Engineer: The target is an Xcc1710-like domain-containing protein: MKFQLDEPQGGNSISRHDARGVWVNGQPHTASVLVPWKGEVVAWPPSRFEELQPAHFEAIKALNPELVVFGSGARLRFPSPALWRGLVEARIGFEVMDLAAACRTYNVLASEGRNVLAALLIEG

The starting antibody Fv, numbered sequentially along its heavy (HC) and light (LC) chains, is: VH: EVQLVESGGGLIQPGGSLRLSCSASEFKILLHGMTWVRQAPGKGLEWVSIIWIAGYSKYADSVKGRFSISRDDSRNTLYLQMNSLRAEDTAVYYCAREGPPGSSPFSFDNQDIWGQGTMVTVSS VL: QSALTQPPSASGSPGQSVTISCTGTRSDIEDLFFLSWYQQHPGKAPKLIISEFNKRPSGVPARFSGSKSGNRASLTVSGLQTEDEADYYCSSIEFGSYITVFGTGTKVTVL

The predicted pose of the binder on its target:
């Protein structure tokens, strides 16, 4: 089987997840990550839900997604709207899920051609 | 045209059950948050329930434990299962799509498309 | 728990302006960028007319405008027309719970 990268059409996919991390394009990530629709996976600083700050979400604006799918970790947790208000003010959608749901939802939306970014908190 | 059409309303005795349906045209409900809002005769709007893209749901305290929101993506249809109905559940029930007009299909701040409603009367 | 309070009624003559207030609880309304206004004619479904305090959806006449100041949001209907006679509701998201809250509603009468 030869390496094949003709032209990425949306680029990223999340193939696996577990308690230790996520696999994006076959590569394991054991710390929090931003997975844009196209382009490189970006390291994301927060390692615990309580560490989330507005700056973490402001950084996402530079990646210019139409929608952020936030994976809050092993269980569903809703971040304060003050943390992500800047995204909505920039007309970027924001959806909260646990990690497993975020991975599945990202893949569905990306396969439909949506400019989605997964912001995945990995606490482990 | 983008439309929502509710059905399944009617007259029911207290303690009875009904299932409301909401059929969507010209958009996919799997790509949106979807909500139920009710209005008792001569009264204001009251939020009832929401289902997010990932399938998580929330309910108003007045219906929690009695109502269940769901959707069938293959039929493009939203449902509200209403059990243990009470006289105070008498209302017109509207389904609505979450989203800001013209920018992103994902939003937490408004309902941009509404159905015309279906009447539920709970009376002995 | 959260409430959005509106005056129960407002009125004006054709061509005049009517302003409807929406006041939150003790929470600073400036943290509620998710405030919308809906118009509802008798027997009809609500229609979104303002989102994000002051954004007008496509197809909504320019005579509808929204604003905010402190703990108050306002809807102004300028150049009042007979078809503007309706019930008007503000709506926001309850902080922390992410559930929708509707205002108490205002009946606008065109004299």
């Amino acid at each position: 089987m030869k390496f094949q990268l003709d032209e990425p059409q949306g680029g990223n996919s999340i193939s696996r997840h577990d308690a230790r991390g996520v696999w994006v394009n076959g590569q394991p990530h054991t710390a929090s990550v931003l997975v844009p629709w196209k382009g490189e996976v970006v390291a994301w600083p927060p390692s615990r839900f309580e560490e989330l700050q507005p700056a973490h979400f402001e950084a996402i604006k530079a990646l210019n997604p139409e929608l952020v799918v936030f994976g809050s970790g092993a269980r569903l947790r809703f971040p304060s709207p003050a943390l992500w208000r800047g995204l909505v003010e920039a007309r970027i959608g924001f959806e909260v899920m646990d990690l497993a749901a975020a991975c599945r939802t990202y893949n569905v939306l990306a396969s439909e051609g949506r400019n989605v970014l997964a912001a995945l908190l990995i606490e482990g | 045209e983008v439309q929502l059409v509710e059905s399944g309303g009617g007259l029911i005795q207290p303690g009875g059950s009904l299932r409301l349906s909401c059929s969507a045209s010209e958009f996919k409900i799997l790509l949106h948050g979807m909500t139920w809002v009710r209005q008792a005769p001569g009264k204001g709007l009251e939020w009832v329930s929401i289902i997010w893209i990932a399938g998580y749901s929330k309910y108003a305290d007045s219906v929690k434990g009695r109502f269940s929101i769901s959707r069938d993506d293959s039929r493009n249809t939203l449902y509200l299962q209403m059990n243990s109905l009470r006289a105070e559940d008498t209302a017109v029930y509207y389904c609505a799509r979450e989203g800001p007009p013209g920018s992103s299909p994902f939003s937490f701040d408004n309902q941009d498309i509404w159905g015309q409603g279906t009447m539920v009367t709970v009376s002995s | 728990q959260s409430a959005l309070t509106q005056p129960p009624s407002a009125s004006g003559s054709p061509g005049q302006s009517v302003t409807i207030s929406c006041t939150g609880t003790r929470s600073d309304i400036e943290d509620l960028f998710f405030l919308s206004w809906y118009q509802q004619h008798p027997g009809k479904a609500p229609k979104l007319i303002i989102s994000e305090f002051n954004k007008r959806p496509s197809g909504v006449p320019a005579r509808f405008s929204g604003s905010k100041s402190g703990n108050r949001a306002s809807l102004t209907v300028s150049g009042l027309q007979t078809e503007d006679e309706a019930d008007y509701y503000c709506s926001s998201i309850e902080f922390g719970s992410y559930i929708t809250v509707f205002g108490t509603g205002t009946k606008v009468t065109v004299l």

Analyst: All structures and outcomes here come from computational prediction, not measurement.

Engineer: Would LC L32T with LC F34G improve our starting design?

Analyst: No, a predicted setback. LC L32 has no steady contact, but LC F34 rests against target W84 and V88. Glycine removes that ring, which may explain why the mutant has no reliable pose.

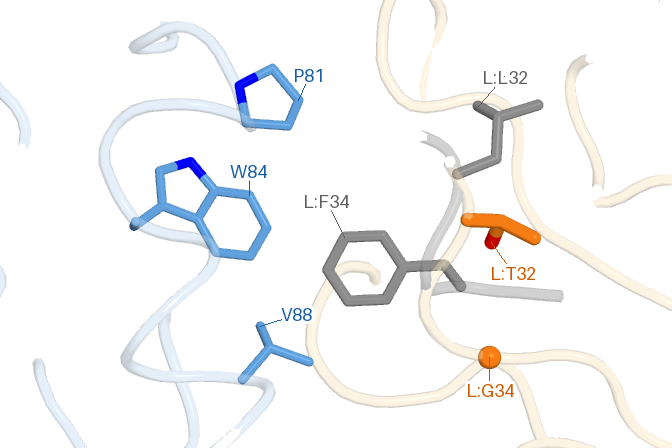
LC F34G and L32T near target P81, W84 and V88, with old side chains gray, new ones orange and target residues blue. Dashes in these pictures mark polar contacts in a single prediction; the text follows the consensus of the predictions, so the two can differ.

Engineer: How does HC P100T with LC F95L compare with the start?

Analyst: It probably outperforms it by far, and both swaps carry forward. HC 100 makes no steady contact either way. LC F95 lies against target S80 and P81, while leucine keeps only P81. LC F34 also reaches that proline, a repulsion between LC K68 and target R85 disappears, and HC F108 loses target E95. The fit may be better, but neither swap alone gets credit.

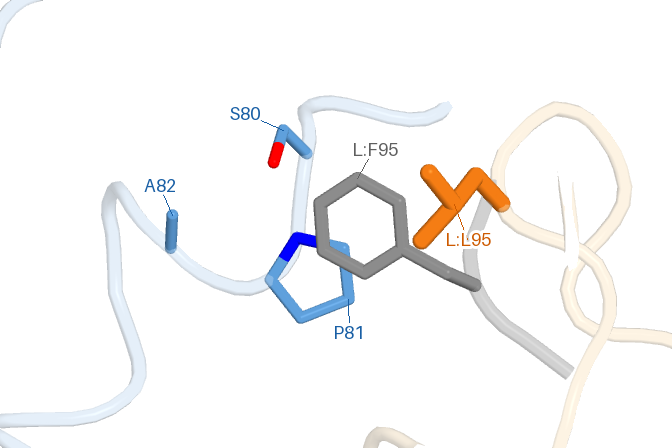
LC F95L beside target S80, P81 and A82.

Engineer: Do LC F33Y and Y98R affect binding at all?

Analyst: Yes, they greatly weaken predicted binding, leaving no dependable pose. LC F33 leans on target R85. LC Y98 nestles among target F78, P79, P81, W84 and V96, hydrogen-bonding to W84 and the P79 backbone. Charged arginine plausibly suits that largely nonpolar patch poorly.

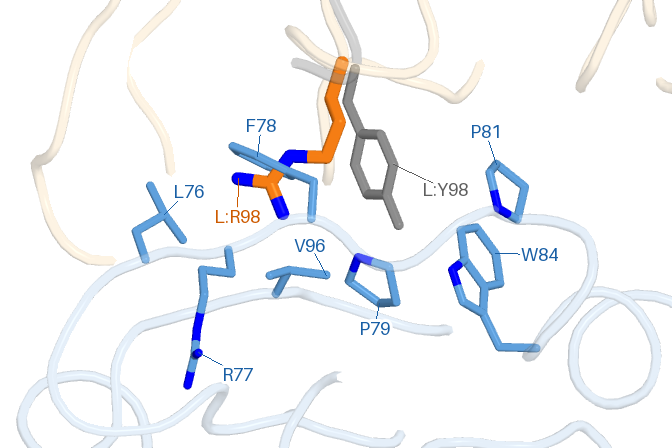
LC Y98R overlaid on the earlier pose, among target F78, P79, P81, W84 and V96.

Engineer: Characterise the effect of HC K28R with HC I53H.

Analyst: Unfavourable: modelled binding suffers. The HC K28 salt bridge to target E112 dwindles to a glancing touch, although arginine keeps the charge. HC 53 shifts its packing from target E95 to T105. Either change could be responsible.

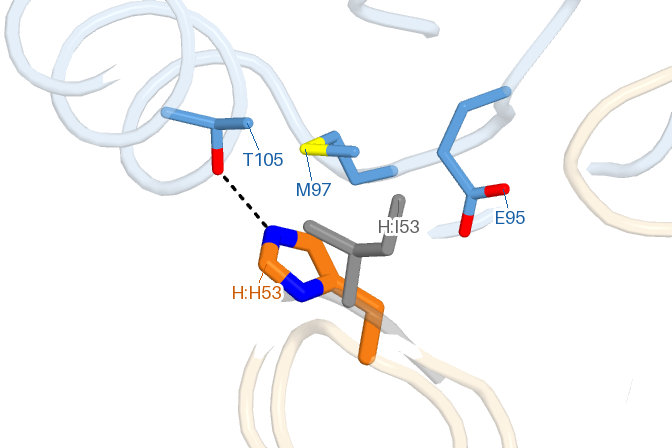
HC I53H near target E95, M97 and T105.

Engineer: Do HC S107N and F108A make the association less stable?

Analyst: No, it is predicted to become more stable, making this the best design so far. HC 107 goes from brushing target E95 to brushing V88, and alanine gives up HC F108's packing against target W84 and F94. These contacts don't explain the gain.

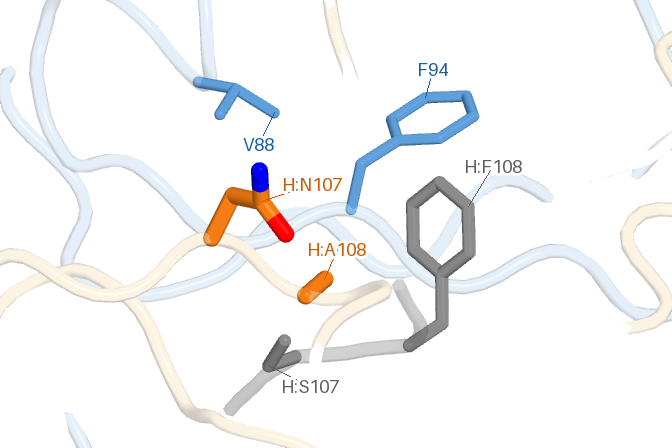
HC F108A and S107N near target V88 and F94, with the old binder overlaid on the new pose.

Engineer: Would LC F33R with LC F34P improve on that?

Analyst: No, a large predicted setback, with no trustworthy pose. LC F33 lies against target R85 and E89, and LC F34 against target P81, W84, R85 and V88. Losing both rings probably strips packing from this helix, and proline may distort the binder's loop.

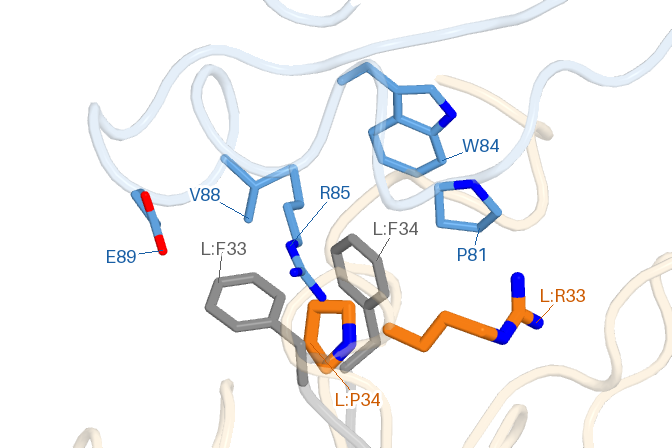
LC F34P and F33R overlaid on the earlier pose, by target P81, W84, R85, V88 and E89.

Engineer: Evaluate HC N107S with LC Y98W against the best design so far.

Analyst: It probably underperforms by a wide margin, and its placement is uncertain. HC N107 only grazes target V88, so suspicion falls on LC 98. Tryptophan stays aromatic, but is bulkier and lacks tyrosine's hydrogen-bonding hydroxyl.

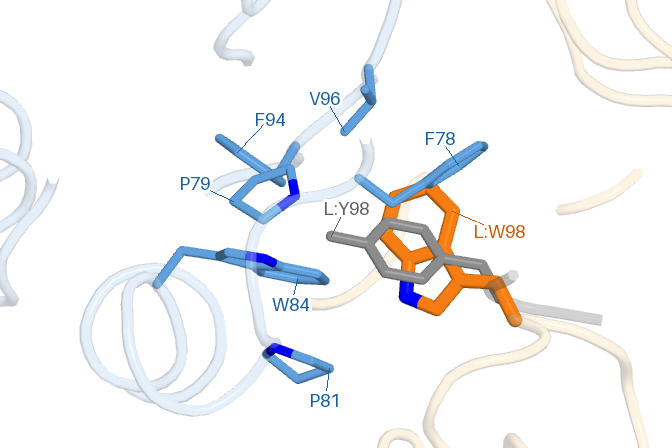
LC Y98W among target F78, P79, P81, W84 and V96.

Engineer: Do LC D31Q and G96R do anything to binding?

Analyst: Yes, they are expected to weaken it. Neutral glutamine loses LC D31's salt bridge to target R85, the likeliest cost. LC 96 skims target F78 either way, and new packing between HC F106 and target E95 apparently fails to compensate.

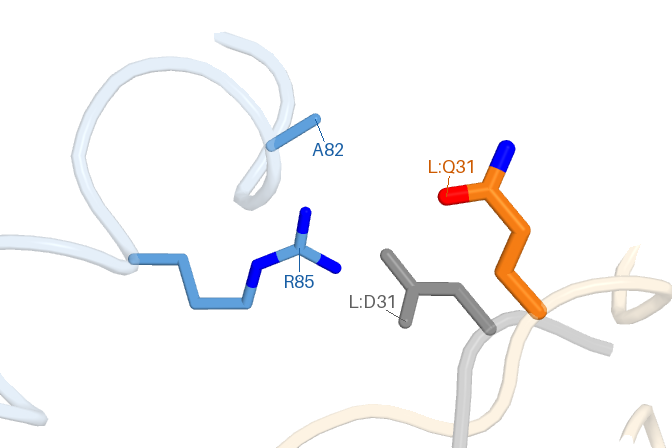
LC D31Q near target A82 and R85.

Engineer: What is the effect of LC L95G with LC Y98N?

Analyst: Very unfavourable: computed binding suffers, and no clear pose emerges. Glycine removes the side chain covering target P81, while asparagine is probably too short to fill tyrosine's place.

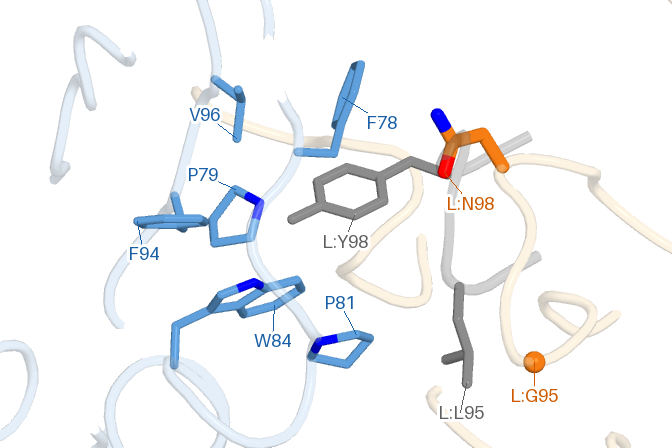
LC Y98N and L95G by target F78, P79, P81 and W84.

Engineer: Do HC A54K and P101D destabilise the association?

Analyst: Yes, predicted stability falls sharply, and the pose is unresolved. HC A54 sits against target M97, where a long, charged lysine may not fit. HC P101 has no steady contact, but replacing it could reshape its loop.

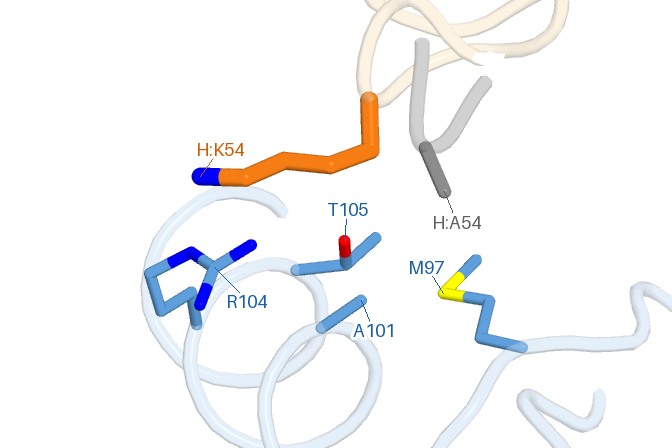
HC A54K overlaid on the earlier pose, near target M97, A101, R104 and T105.

Engineer: Would HC L31N, LC F33M and LC Y98F improve our hit?

Analyst: No, a major predicted setback, without a reliable pose. The swaps alter HC L31, which touches target L109, and LC F33, which touches target R85 and E89. Phenylalanine at LC 98 keeps the ring but drops the hydroxyl. That hydroxyl may matter, though this mutant cannot isolate it.

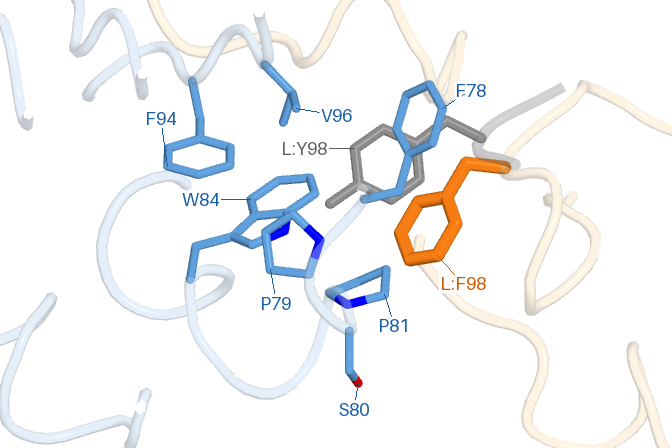
LC Y98F overlaid on the earlier pose, among target F78, P79, P81 and W84.

Engineer: How does a mutant with HC I53H, HC P101Y and LC Y98W compare?

Analyst: It probably falls far below the best design so far, and cannot be placed with confidence. HC I53 contacts target E95 and M97, while HC P101 has no steady partner. HC I53H and LC Y98W each appear in earlier setbacks, so disturbed packing at either is plausible.

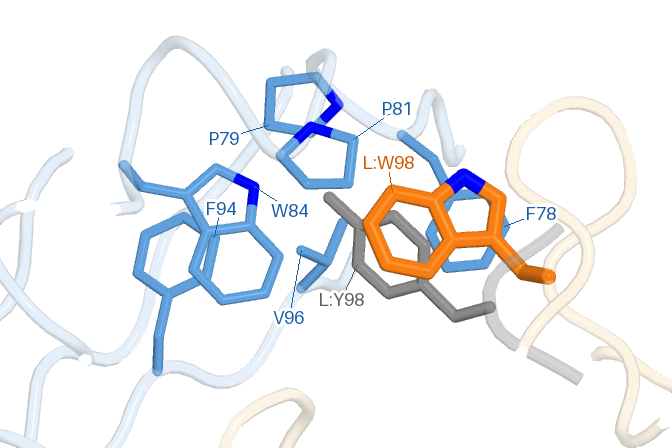
LC Y98W beside target F78, W84, F94 and V96.

Engineer: Do HC L31D and LC S97W change binding?

Analyst: Yes, modelled binding is much weaker, with no settled pose. Aspartate puts a charge where HC L31 meets nonpolar target L109. LC S97 only brushes target F78, and tryptophan could crowd it.

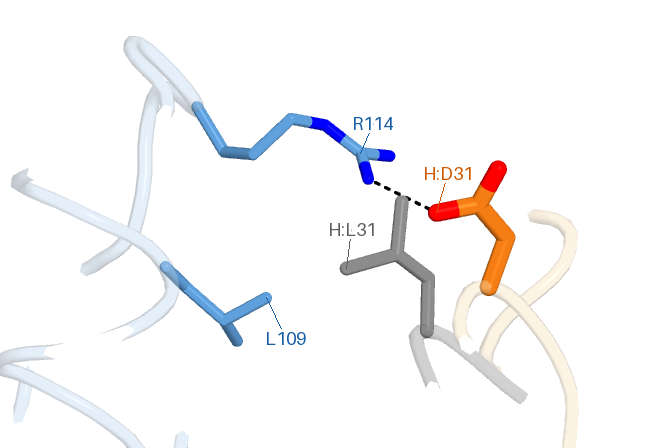
HC L31D near target L109 and R114.

Engineer: Characterise HC N107E with HC A108Y.

Analyst: Neutral: predicted binding is about unchanged, so neither swap is kept. HC 107 loses its faint touch on target V88, while the new tyrosine packs there. Added contact need not bring a gain.

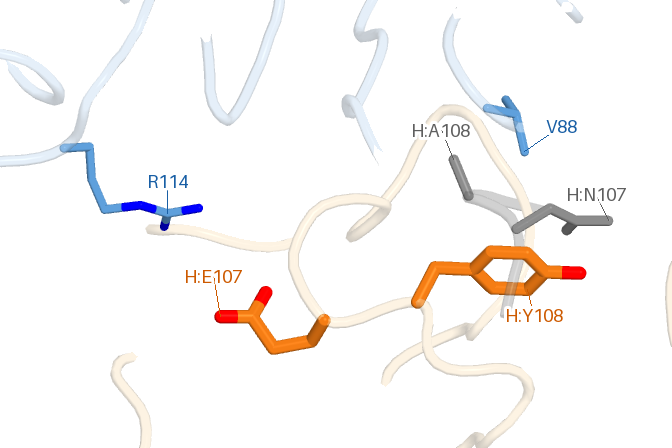
HC A108Y and N107E near target V88 and R114, with the old binder overlaid on the new pose.

Engineer: Do HC K28L, HC A108D and LC F34E make the association less stable?

Analyst: Yes, far less stable in the prediction, with no convincing pose. Leucine cannot keep HC K28's salt bridge to target E112, and glutamate replaces LC F34's ring with a charge beside target W84 and V88. Both look costly, whereas HC A108 has no steady contact to lose.

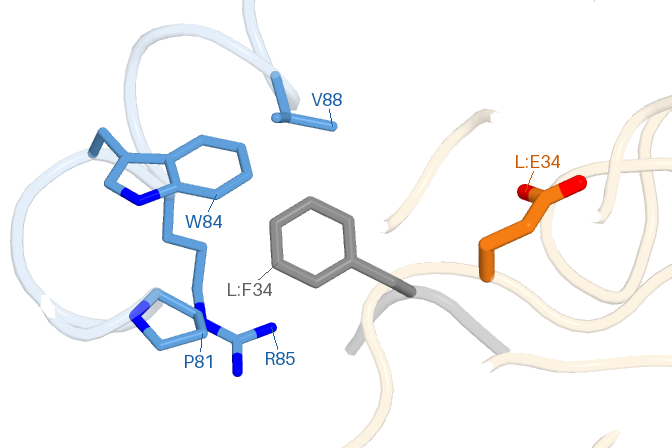
LC F34E by target P81, W84, R85 and V88.

Engineer: Would HC H32D, HC W52R and LC F53Y improve on the best design so far?

Analyst: Yes, a predicted improvement, and all three are kept. HC 52 trades packing against target F78 for a salt bridge with target E95. That pairing may drive the gain, since HC 32 and LC 53 lack steady contacts before and after, but no mutant isolates it.

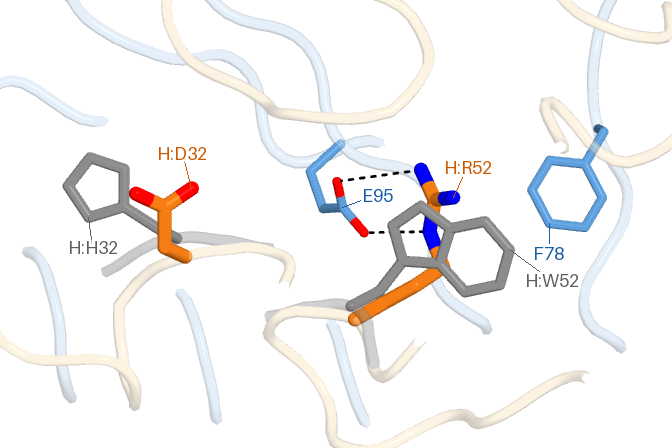
HC W52R and H32D with target F78 and E95.

Engineer: Which design comes out best overall?

Analyst: That one, predicted to bind far better than the start. It carries HC H32D, W52R, P100T, S107N and F108A, plus LC F53Y and F95L: VH: EVQLVESGGGLIQPGGSLRLSCSASEFKILLDGMTWVRQAPGKGLEWVSIIRIAGYSKYADSVKGRFSISRDDSRNTLYLQMNSLRAEDTAVYYCAREGTPGSSPFNADNQDIWGQGTMVTVSS VL: QSALTQPPSASGSPGQSVTISCTGTRSDIEDLFFLSWYQQHPGKAPKLIISEYNKRPSGVPARFSGSKSGNRASLTVSGLQTEDEADYYCSSIELGSYITVFGTGTKVTVL

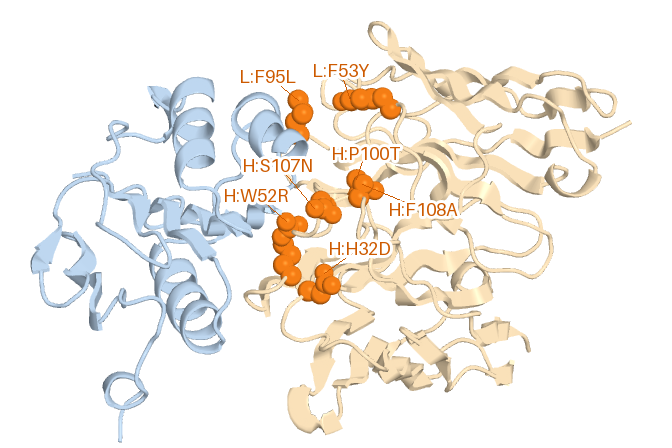
The final complex, with the target pale blue, the binder pale orange and side chains that differ from the start as orange spheres.

Engineer: What does this target want from a binder?

Analyst: The predictions favour aromatic packing around target P81 and W84. LC 98 suits tyrosine, which hydrogen-bonds to target W84 and the P79 backbone. Phenylalanines at LC 33 and 34 cover the helix from target P81 to V88, and leucine suffices at LC 95. HC I53, small HC A54 and HC Y56 cover the region around target E95 and M97, with that tyrosine hydrogen-bonding to target D98.

Complementary charges complete the modelled interface: HC R52 pairs with target E95, and HC D109 and LC E52 with target R91. HC 108 needs no large ring.

The predictions discourage replacing LC Y98 or F34, putting charges against target M97 or L109, and giving up salt bridges. Every mutant combines swaps, so each single-position preference remains an inference.